The target was a glutamine amidotransferase type-2 domain-containing protein from Pseudomonadota.

Target sequence: MCGIIGIVSSDQVNHQIYDGLTVLQHRGQHSAGIATCQDQRLFQKKSIGLVRDIFSSEDMQSLIGNIGIGHVRYPTAGSSGLSEAQPFM

Starting antibody Fv, numbered sequentially along each chain: VH: EVKLEESGGGLVQPGGSMKLSCAASGFTLSDYVMNWVRQSPEKGLEWVAEINSFLPIVAIYYAESVKERFTILRDDSKSSVYLQMNSLRAEDTGIYYCSRGIEIGGGYLYSAMGVWGAGTTVTVSS VL: DIQMTQSPTSLSASVGETVTITCRTSENVRNYLTWYQQKQGKSPQVLVYNANNLLDGVPSRFSGSGSGTQYSLKINSLQPEDFGTYYCQHDYSEQQTFGGGTKLEIK

Folding the sequences together gives this model.
Amino acid sequence: MCGIIGIVSSDQVNHQIYDGLTVLQHRGQHSAGIATCQDQRLFQKKSIGLVRDIFSSEDMQSLIGNIGIGHVRYPTAGSSGLSEAQPFM
Amino acid sequence: EVKLEESGGGLVQPGGSMKLSCAASGFTLSDYVMNWVRQSPEKGLEWVAEINSFLPIVAIYYAESVKERFTILRDDSKSSVYLQMNSLRAEDTGIYYCSRGIEIGGGYLYSAMGVWGAGTTVTVSS
Amino acid sequence: DIQMTQSPTSLSASVGETVTITCRTSENVRNYLTWYQQKQGKSPQVLVYNANNLLDGVPSRFSGSGSGTQYSLKINSLQPEDFGTYYCQHDYSEQQTFGGGTKLEIK
């Protein structure tokens, strides 16, 4: 099971996504990622770990943009639980 | 061991086409930012193309000098990135590197190019 | 496109000296700036990412600084293995740009 949050705002979304992921993350969901977009440029970080351990203050300053997505999930060896996601552009 | 190996370079006439390959090992391609960068004595390092994924999002970017002539491709099943180059010009001559973004603290955040291949030479000349 | 002006274009210095290389950008790149070292005949290697973060394994005599439109790479106590060409690069926008390079020659 994974948790997903998406935010579109007039302001920066990075902290709102972080806060949302902190609420969504359950025991055993030790994988998290945040992606944001500003002026069509994608910024991201993802890793194994808890949201509070993955994303430093400096990382948050680098995750800029008014639109973004975040996820938390159980880490898996090999394939991801998101294997059905489709690439687009 | 993380490795990148470029191939497919050579001599080509202006207006011709060429496809470069970058074989990757030791990591999952779709988890990282992948780039093509070229180098010539005249221009130094010049970024060419990026493919980046945060599934289901895939972002692809091209330098203006190559847009609509070059296509970056990724085949996850073959652990390979490609650069299809069409309508080649003399100014496209150089060493072409494949690169992967850095990994920090067990995560991936930046497109800083921490892993590079040895490069493959493309010469566009009559 | 964001223009990257790197200075000096070349530099000669003695072992043990401190040198500073600068990178000026035409627009604010918000610390999305990377410093690379390229030794002759080799691929580039990252030294500093995000303007001021030293990559693990890079000697502590290297440091990055700056913000906005002005960034610097400082090399304290220059060593013989530090010769080569240094590049700055931004990735703030879709068009990513390298500086023109600084060739560092050891006297």

All structures and outcomes here were computed, not measured.

## Mutant 1

The substitutions were heavy-chain Tyr110Asp and light-chain Asn53Arg and Leu55Ala. Tyr110 had hydrogen-bonded to target Asp59 and Asn53 to target Glu58, while Leu55 had no stable contact. In summary, predicted binding moved sharply downward, and the starting antibody remained the working design. The mutant could not be placed reliably. An aspartate facing these acidic residues may have been repelled, though its effect was not isolated.

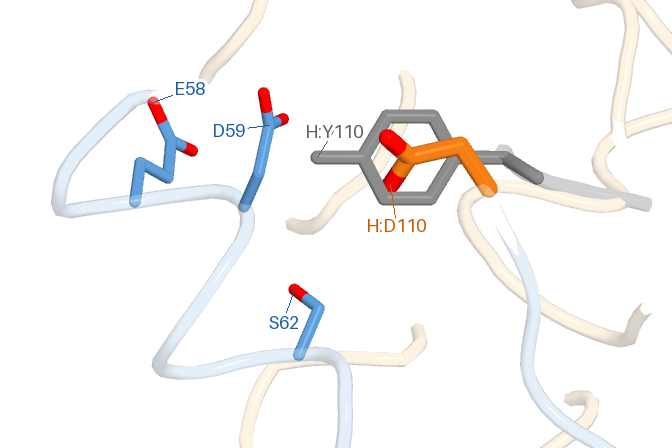
Heavy-chain Tyr110Asp laid onto the earlier pose, with the old side chain gray, the new one orange, and target Glu58, Asp59 and Ser62 blue. In every panel, a dashed line is a polar contact in that particular model; the text goes by what most predictions agree on, which may be fewer bonds.

## Mutant 2

Heavy-chain Tyr108Gln and Leu109Phe changed neighbors in CDR-H3. Tyr108 had rested against target Lys46, their backbones hydrogen-bonded, and Leu109 against target Lys45 and Asp59. Predicted binding by this mutant trailed far behind that of the working design. No dependable pose emerged to explain why, and the pair was dropped.

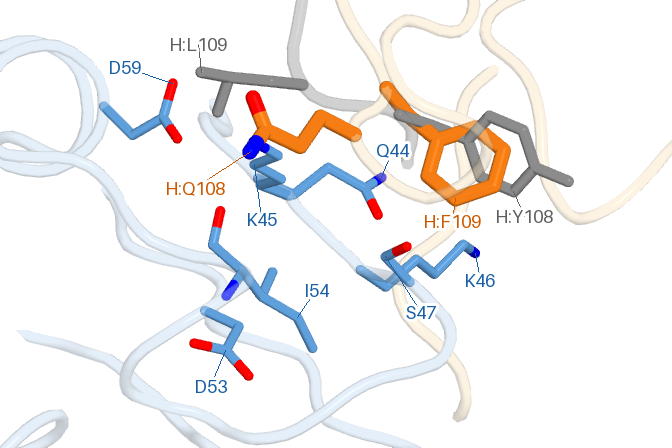
Heavy-chain Tyr108Gln and Leu109Phe laid onto the earlier pose, with target Lys45, Lys46 and Asp59.

## Mutant 3

Heavy-chain Tyr108Gln was made alone, removing the ring that lay against target Lys46. With this substitution, predicted affinity slipped, and it was not kept. The pose was again uncertain, but the ring probably supplied useful packing in this background.

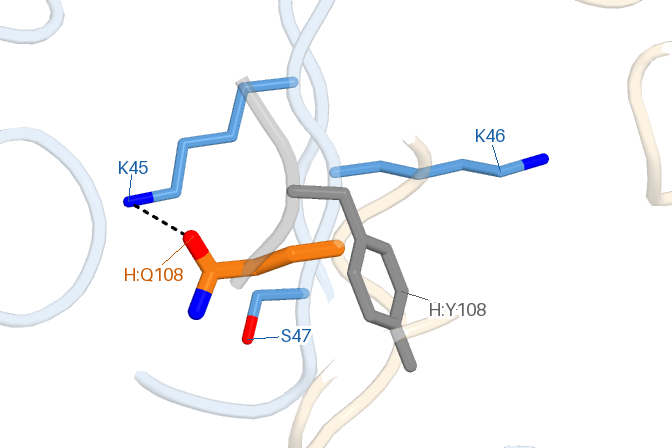
Heavy-chain Tyr108Gln with target Lys45, Lys46 and Ser47.

## Mutant 4

Heavy-chain Asn52Gln and Ile104Val were combined with light-chain Asn53Arg. Asn52 had hydrogen-bonded to target Gln44 and Asn53 to target Glu58; Ile104 had no regular partner. The direction of predicted binding was upward, and this became the working design.

Gln52 kept the bond to target Gln44, and also packed against target Leu42 and bonded to its backbone. Arg53 formed a salt bridge with target Glu58, and Val104 grazed target Lys45. Heavy-chain Tyr108 lost its backbone bond to target Lys46. Longer reach and complementary charge were both plausible benefits, but the credit could not be divided.

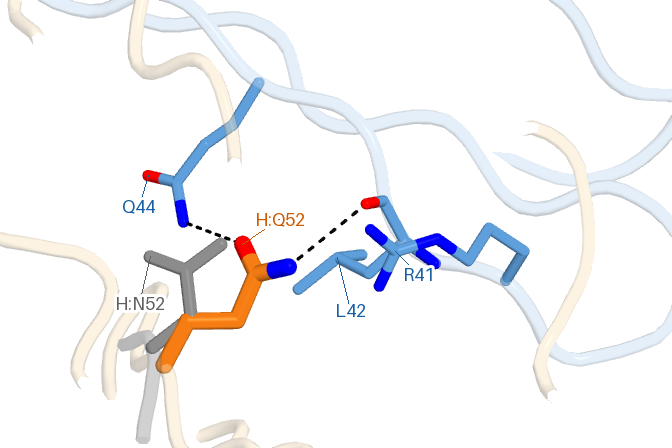
Heavy-chain Asn52Gln with target Arg41, Leu42 and Gln44.

## Mutant 5

Heavy-chain Tyr108Gln was paired with light-chain Tyr32Phe. Tyr108 now lay against target Gln44, Lys45, Asp59, Ser62 and Leu63, and Tyr32 against target Phe43, Ser62 and Ile64. Both hydrogen-bonded to the Ser62 backbone. Modelled binding by this mutant surpassed that of the working design, and both substitutions were carried forward.

Phe32 preserved the ring packing without the hydrogen bond, while Gln108 only brushed the target. Heavy-chain Tyr110 gained packing against target Gln44, and light-chain Asn50 a hydrogen bond to target Ser62. Since Tyr108Gln alone had been unfavorable, either the new background changed its effect or Phe32 outweighed its cost.

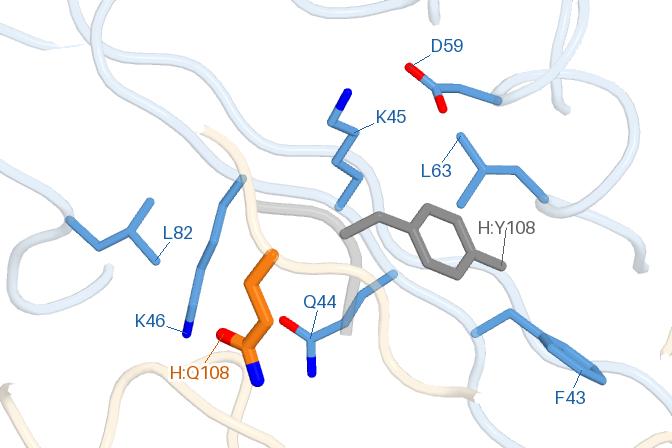
Heavy-chain Tyr108Gln with target Gln44, Lys45, Lys46 and Asp59.

## Mutant 6

Heavy-chain Ser53Gly and Pro56Asn altered CDR-H2. Ser53 had made backbone hydrogen bonds with target Gln44 and Lys46, and Pro56 had leaned on target Phe88. Where these substitutions were made, computed affinity fell, so neither was kept. The Lys46 bond and the Phe88 contact disappeared. Adding glycine and removing proline may also have made the loop too flexible.

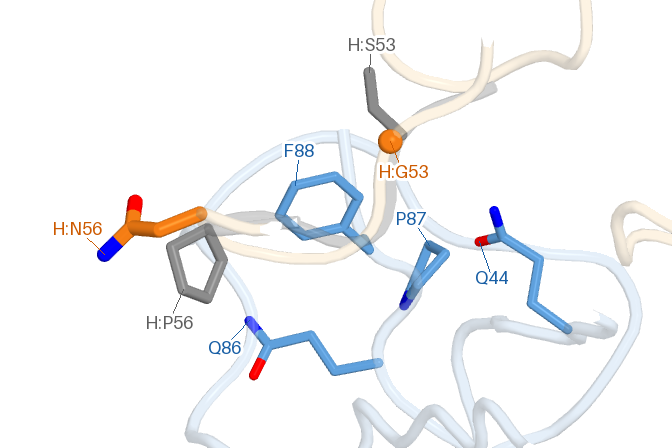
Heavy-chain Ser53Gly and Pro56Asn with target Gln44 and Phe88.

## Mutant 7

Heavy-chain Ser30Phe replaced a CDR-H1 residue that skimmed target Lys46. Predicted binding showed no clear movement, and the working design stood. Phenylalanine made the same marginal contact, suggesting that this edge position offered little surface for a ring to cover.

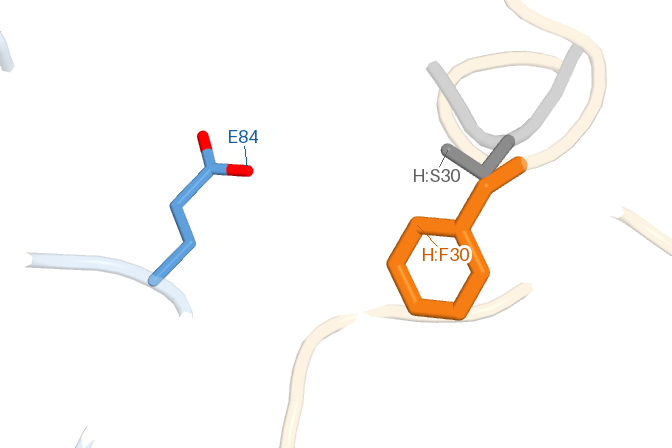
Heavy-chain Ser30Phe with target Glu84.

## Mutant 8

Light-chain Tyr92Phe changed a CDR-L3 residue that hydrogen-bonded to target Gln38 and sat against target Ile64. Expected binding by this mutant resembled that of the working design, which was retained. The bond went and the packing stayed, so the hydroxyl appeared dispensable.

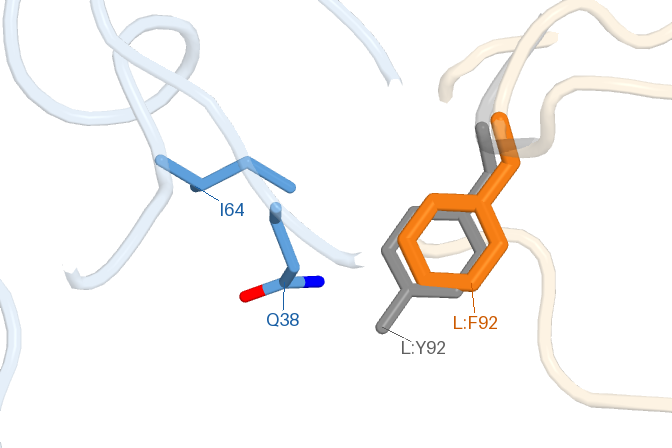
Light-chain Tyr92Phe with target Gln38 and Ile64.

## Mutant 9

Heavy-chain Gly107Glu accompanied light-chain Arg53Phe. Gly107 had lightly touched target Lys45, Lys46 and Ser47. Arg53 lay against target Glu58 and by now formed its salt bridge with target Asp59. With this pair, predicted affinity slipped, and both were discarded.

Phe53 still met Glu58 but could not pair with Asp59, and Glu107 found no salt bridge with the target lysines. Losing one charge pair while adding an unpaired charge was a plausible cause.

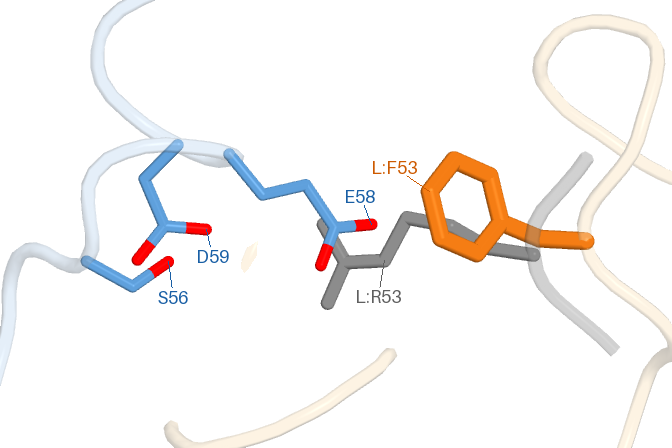
Light-chain Arg53Phe with target Ser56, Glu58 and Asp59.

## Mutant 10

Heavy-chain Pro56Phe was made with light-chain Phe32Val. Pro56 had contacted target Phe88, and Phe32 had covered target Phe43, Ser62 and Ile64. The direction of modelled binding was downward, leaving the working design unchanged.

Phe56 kept the Phe88 contact, but Val32 reached only Phe43. Valine was probably too small to span this largely hydrophobic patch, although the loss of proline, shared with mutant 6, could also have mattered.

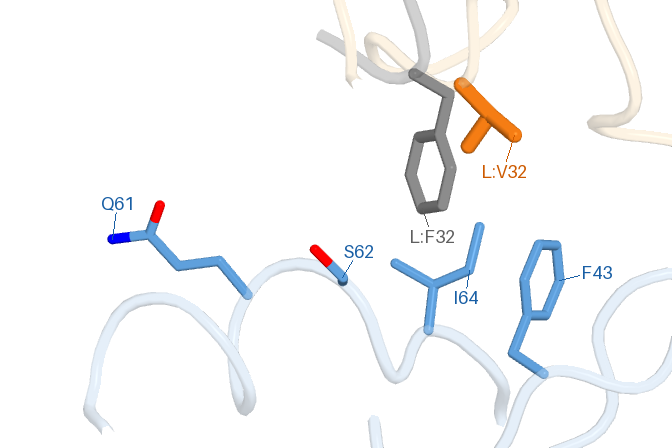
Light-chain Phe32Val with target Phe43, Ser62 and Ile64.

## Mutant 11

Heavy-chain Tyr110Gln was combined with the light-chain reversion Arg53Asn. Tyr110 had lain along target Phe43, Gln44 and Lys45, while Arg53 engaged target Glu58 and Asp59. Predicted binding by this mutant was close to that of the working design, and it was not adopted.

Gln110 stayed against Phe43 and hydrogen-bonded to the target backbone at Leu42 and Gln44. Asn53 bonded to Glu58. These polar contacts may have offset the lost ring and salt bridge, or neither loss mattered much.

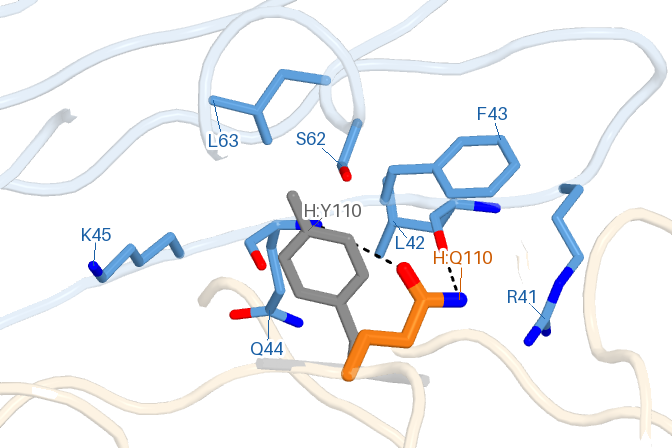
Heavy-chain Tyr110Gln with target Leu42, Phe43, Gln44 and Lys45.

## Mutant 12

The heavy-chain substitutions were Asp31Leu, Gln52Trp and Tyr110Gln. Asp31 had grazed target Lys46 and Ser83, Gln52 had bonded to target Leu42 and Gln44, and Tyr110 had covered target Phe43 through Lys45. Where these were made, expected affinity dropped steeply, and none was kept.

No trustworthy pose was found. Because Gln110 had been tolerated in mutant 11, suspicion fell mainly on bulky tryptophan displacing the Gln52 hydrogen bonds, though Leu31 was not cleared.

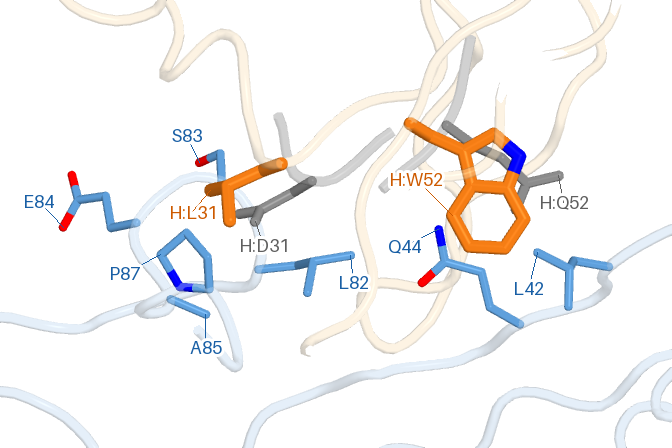
Heavy-chain Gln52Trp and Asp31Leu with target Leu42, Gln44 and Ser83.

## Mutant 13

Heavy-chain Gln52Ile, Gln108Glu and Tyr110Gln all faced the target strand from Leu42 to Lys46, where Gln52 had supplied hydrogen bonds, Gln108 light contact and Tyr110 packing. In summary, predicted binding went far downward, and the set was rejected.

The complex could not be modelled with confidence. An isoleucine side chain cannot hydrogen-bond, so the result fitted a need for a polar residue at position 52, without excluding harm from the other substitutions.

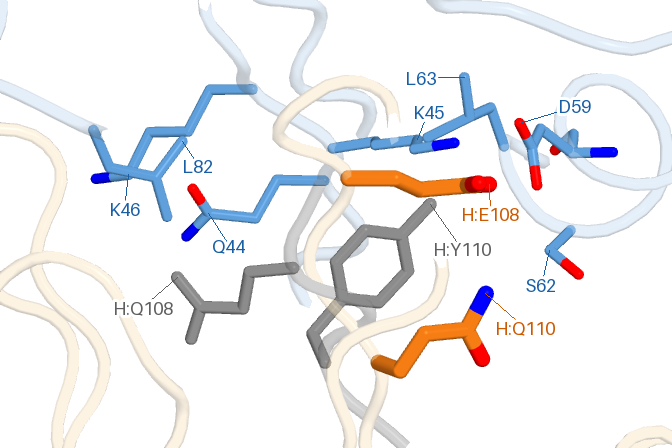
Heavy-chain Gln108Glu and Tyr110Gln laid onto the earlier pose, with target Gln44, Lys45, Lys46 and Asp59.

## Mutant 14

Heavy-chain Leu109Phe was made alone, at a position now only loosely touching target Gln44, Lys45 and Asp59. Computed binding by this mutant surpassed that of the working design, which it replaced.

Phe109 settled against target Lys45, although heavy-chain Gly106 lost its backbone bond to target Ser47. The broad ring probably covered the lysine's aliphatic stem better than leucine had. The design now held both substitutions from mutant 2, suggesting that their value depended on the changes adopted in between.

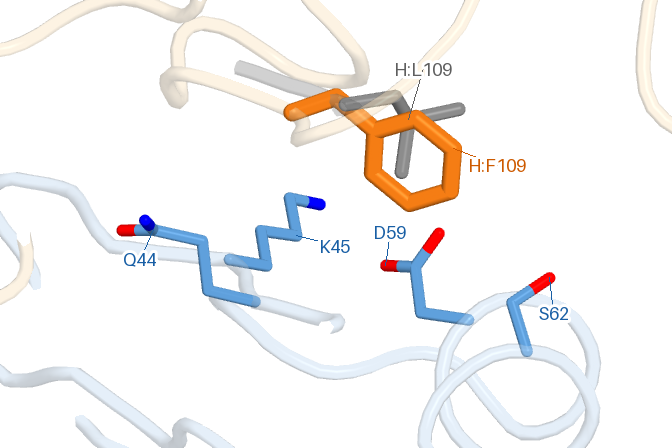
Heavy-chain Leu109Phe with target Gln44, Lys45, Asp59 and Ser62.

## Mutant 15

Light-chain Asn50Tyr replaced a CDR-L2 residue hydrogen-bonded to target Ser62. With tyrosine there, predicted affinity declined, and asparagine was retained.

Tyr50 lay against target Gln61 and Ser62 and bonded to the Gln61 backbone. Heavy-chain contacts also shifted: some formed, but Val104 and Gln108 lost backbone bonds to target Lys45 and Lys46, respectively, and Phe109 left Lys45. The larger residue may have nudged CDR-H3 out of alignment with the strand.

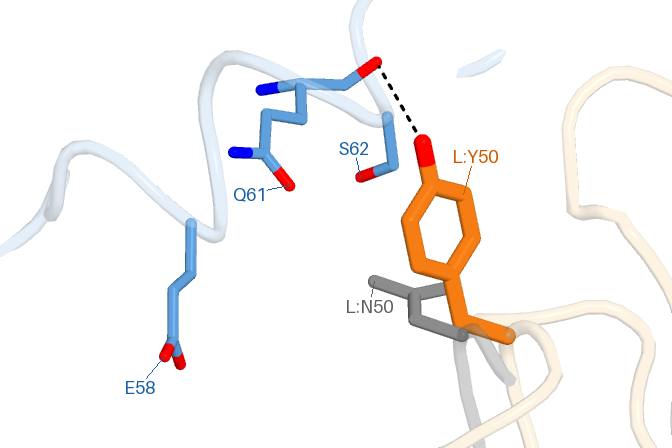
Light-chain Asn50Tyr with target Glu58, Gln61 and Ser62.

## Mutant 16

Heavy-chain Ser30Gln, Phe54His and Leu55Glu were made together. Phe54 had nestled among target Gly33, Ile34, Ala35, Gln44, Lys46, Ile69 and His71. Ser30 had skimmed Lys46, and Leu55 had no lasting contact. The direction of predicted binding was steeply downward, and the working design stood.

His54 left the pocket and merely brushed target Ser83, while Gln30 stayed peripheral. Heavy-chain Ser53 lost its backbone bonds to the target. Glu55 gained a salt bridge with target Arg73 and a backbone bond to target Lys46, apparently too little to repay an emptied hydrophobic pocket.

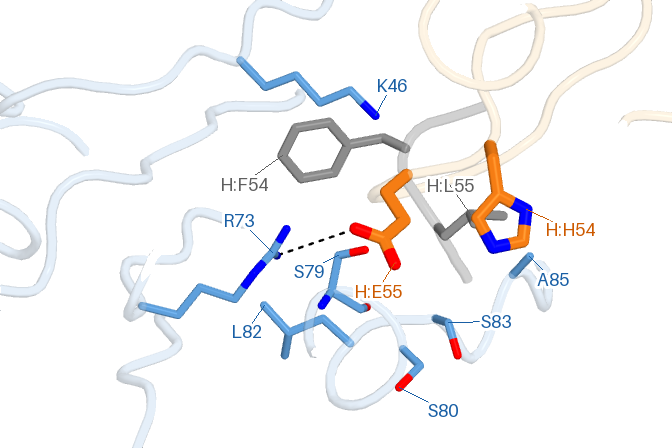
Heavy-chain Phe54His and Leu55Glu, the old binder laid onto the new pose, with target Lys46, Arg73 and Ser83.

## Mutant 17

Heavy-chain Phe54Leu changed the same pocket residue, and light-chain Gln96Arg changed one in faint contact with target Arg41. Modelled binding by this mutant fell far short of that of the working design, and both were dropped.

The pose was unresolved. Leucine may have underfilled the pocket, the new arginine may have repelled Arg41, or both.

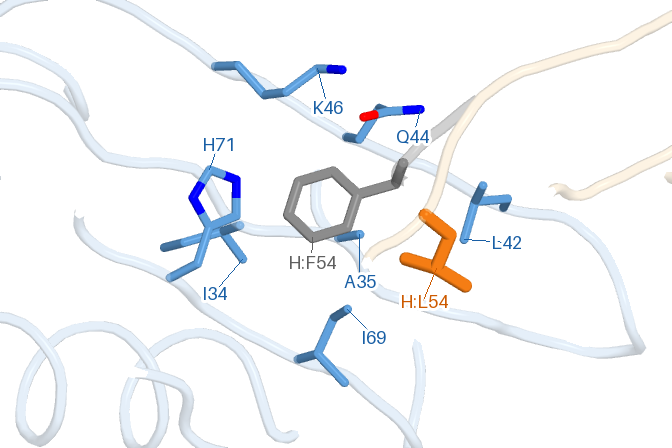
Heavy-chain Phe54Leu with target Ile34, Ala35, Ile69 and His71.

## Mutant 18

The heavy-chain substitutions were Ser53Arg, Val104Ala and Gly107Asp. Ser53 had made backbone bonds with target Gln44 and Lys46, Val104 had held target Lys45 by packing and a backbone bond, and Gly107 had grazed target Lys45 through Ser47. Where these were made, predicted affinity fell sharply, and none was kept.

Arg53 retained only the Gln44 bond, Ala104 lost steady contact, and Asp107 remained marginal. Heavy-chain Gln108 and Tyr110 also lost their backbone pairing with target Lys46 and Gln44. Together the substitutions seemed to loosen both loops from the strand.

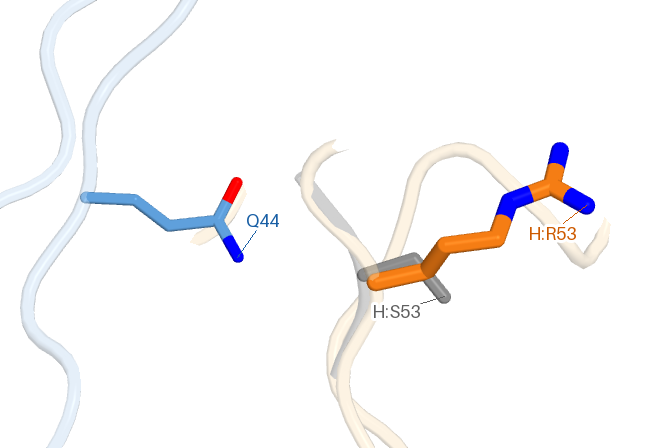
Heavy-chain Ser53Arg with target Gln44.

## The final design and what the predictions favored

Mutant 14 was the best overall, with a confidently modelled interface and predicted binding far above that of the start. It carried heavy-chain Asn52Gln, Ile104Val, Tyr108Gln and Leu109Phe, and light-chain Tyr32Phe and Asn53Arg.

Final sequence: VH: EVKLEESGGGLVQPGGSMKLSCAASGFTLSDYVMNWVRQSPEKGLEWVAEIQSFLPIVAIYYAESVKERFTILRDDSKSSVYLQMNSLRAEDTGIYYCSRGIEVGGGQFYSAMGVWGAGTTVTVSS VL: DIQMTQSPTSLSASVGETVTITCRTSENVRNFLTWYQQKQGKSPQVLVYNANRLLDGVPSRFSGSGSGTQYSLKINSLQPEDFGTYYCQHDYSEQQTFGGGTKLEIK

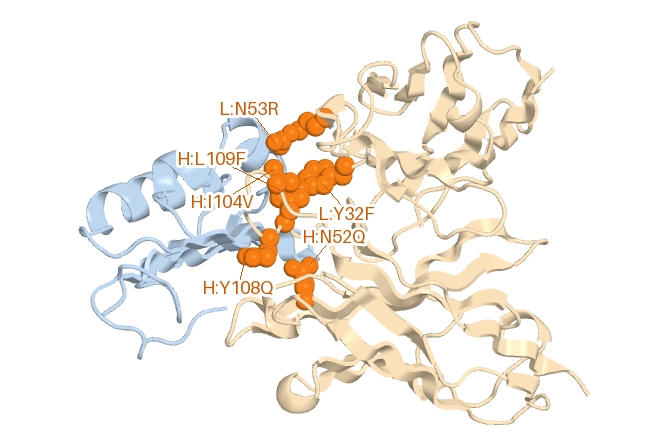
The final complex, with the target pale blue, the binder pale orange, and side chains differing from the start as orange spheres.

The predictions favored a binder that gripped the target strand from Arg41 to Lys46. On the heavy-chain side, this meant phenylalanine at 54 in the pocket by target Ile34 and Ile69, an amide at 52 reaching target Leu42 and Gln44, and an aromatic ring at 109 against target Lys45. Heavy-chain Ser53, Val104, Gln108 and Tyr110 supplied backbone hydrogen bonds, while acidic heavy-chain Glu50 and light-chain Asp91 paired with target Arg41.

On the light-chain side, they favored a ring at 32 across target Phe43 and Ile64, a small polar residue at 50 by target Ser62, and arginine or asparagine at 53 beside target Glu58 and Asp59.

They disfavored tyrosine at light-chain 50. On the weaker evidence of combined substitutions, they also disfavored replacing heavy-chain Phe54 or Pro56, placing hydrophobic residues at heavy-chain 52, shrinking light-chain 32, and adding acidic residues to CDR-H3.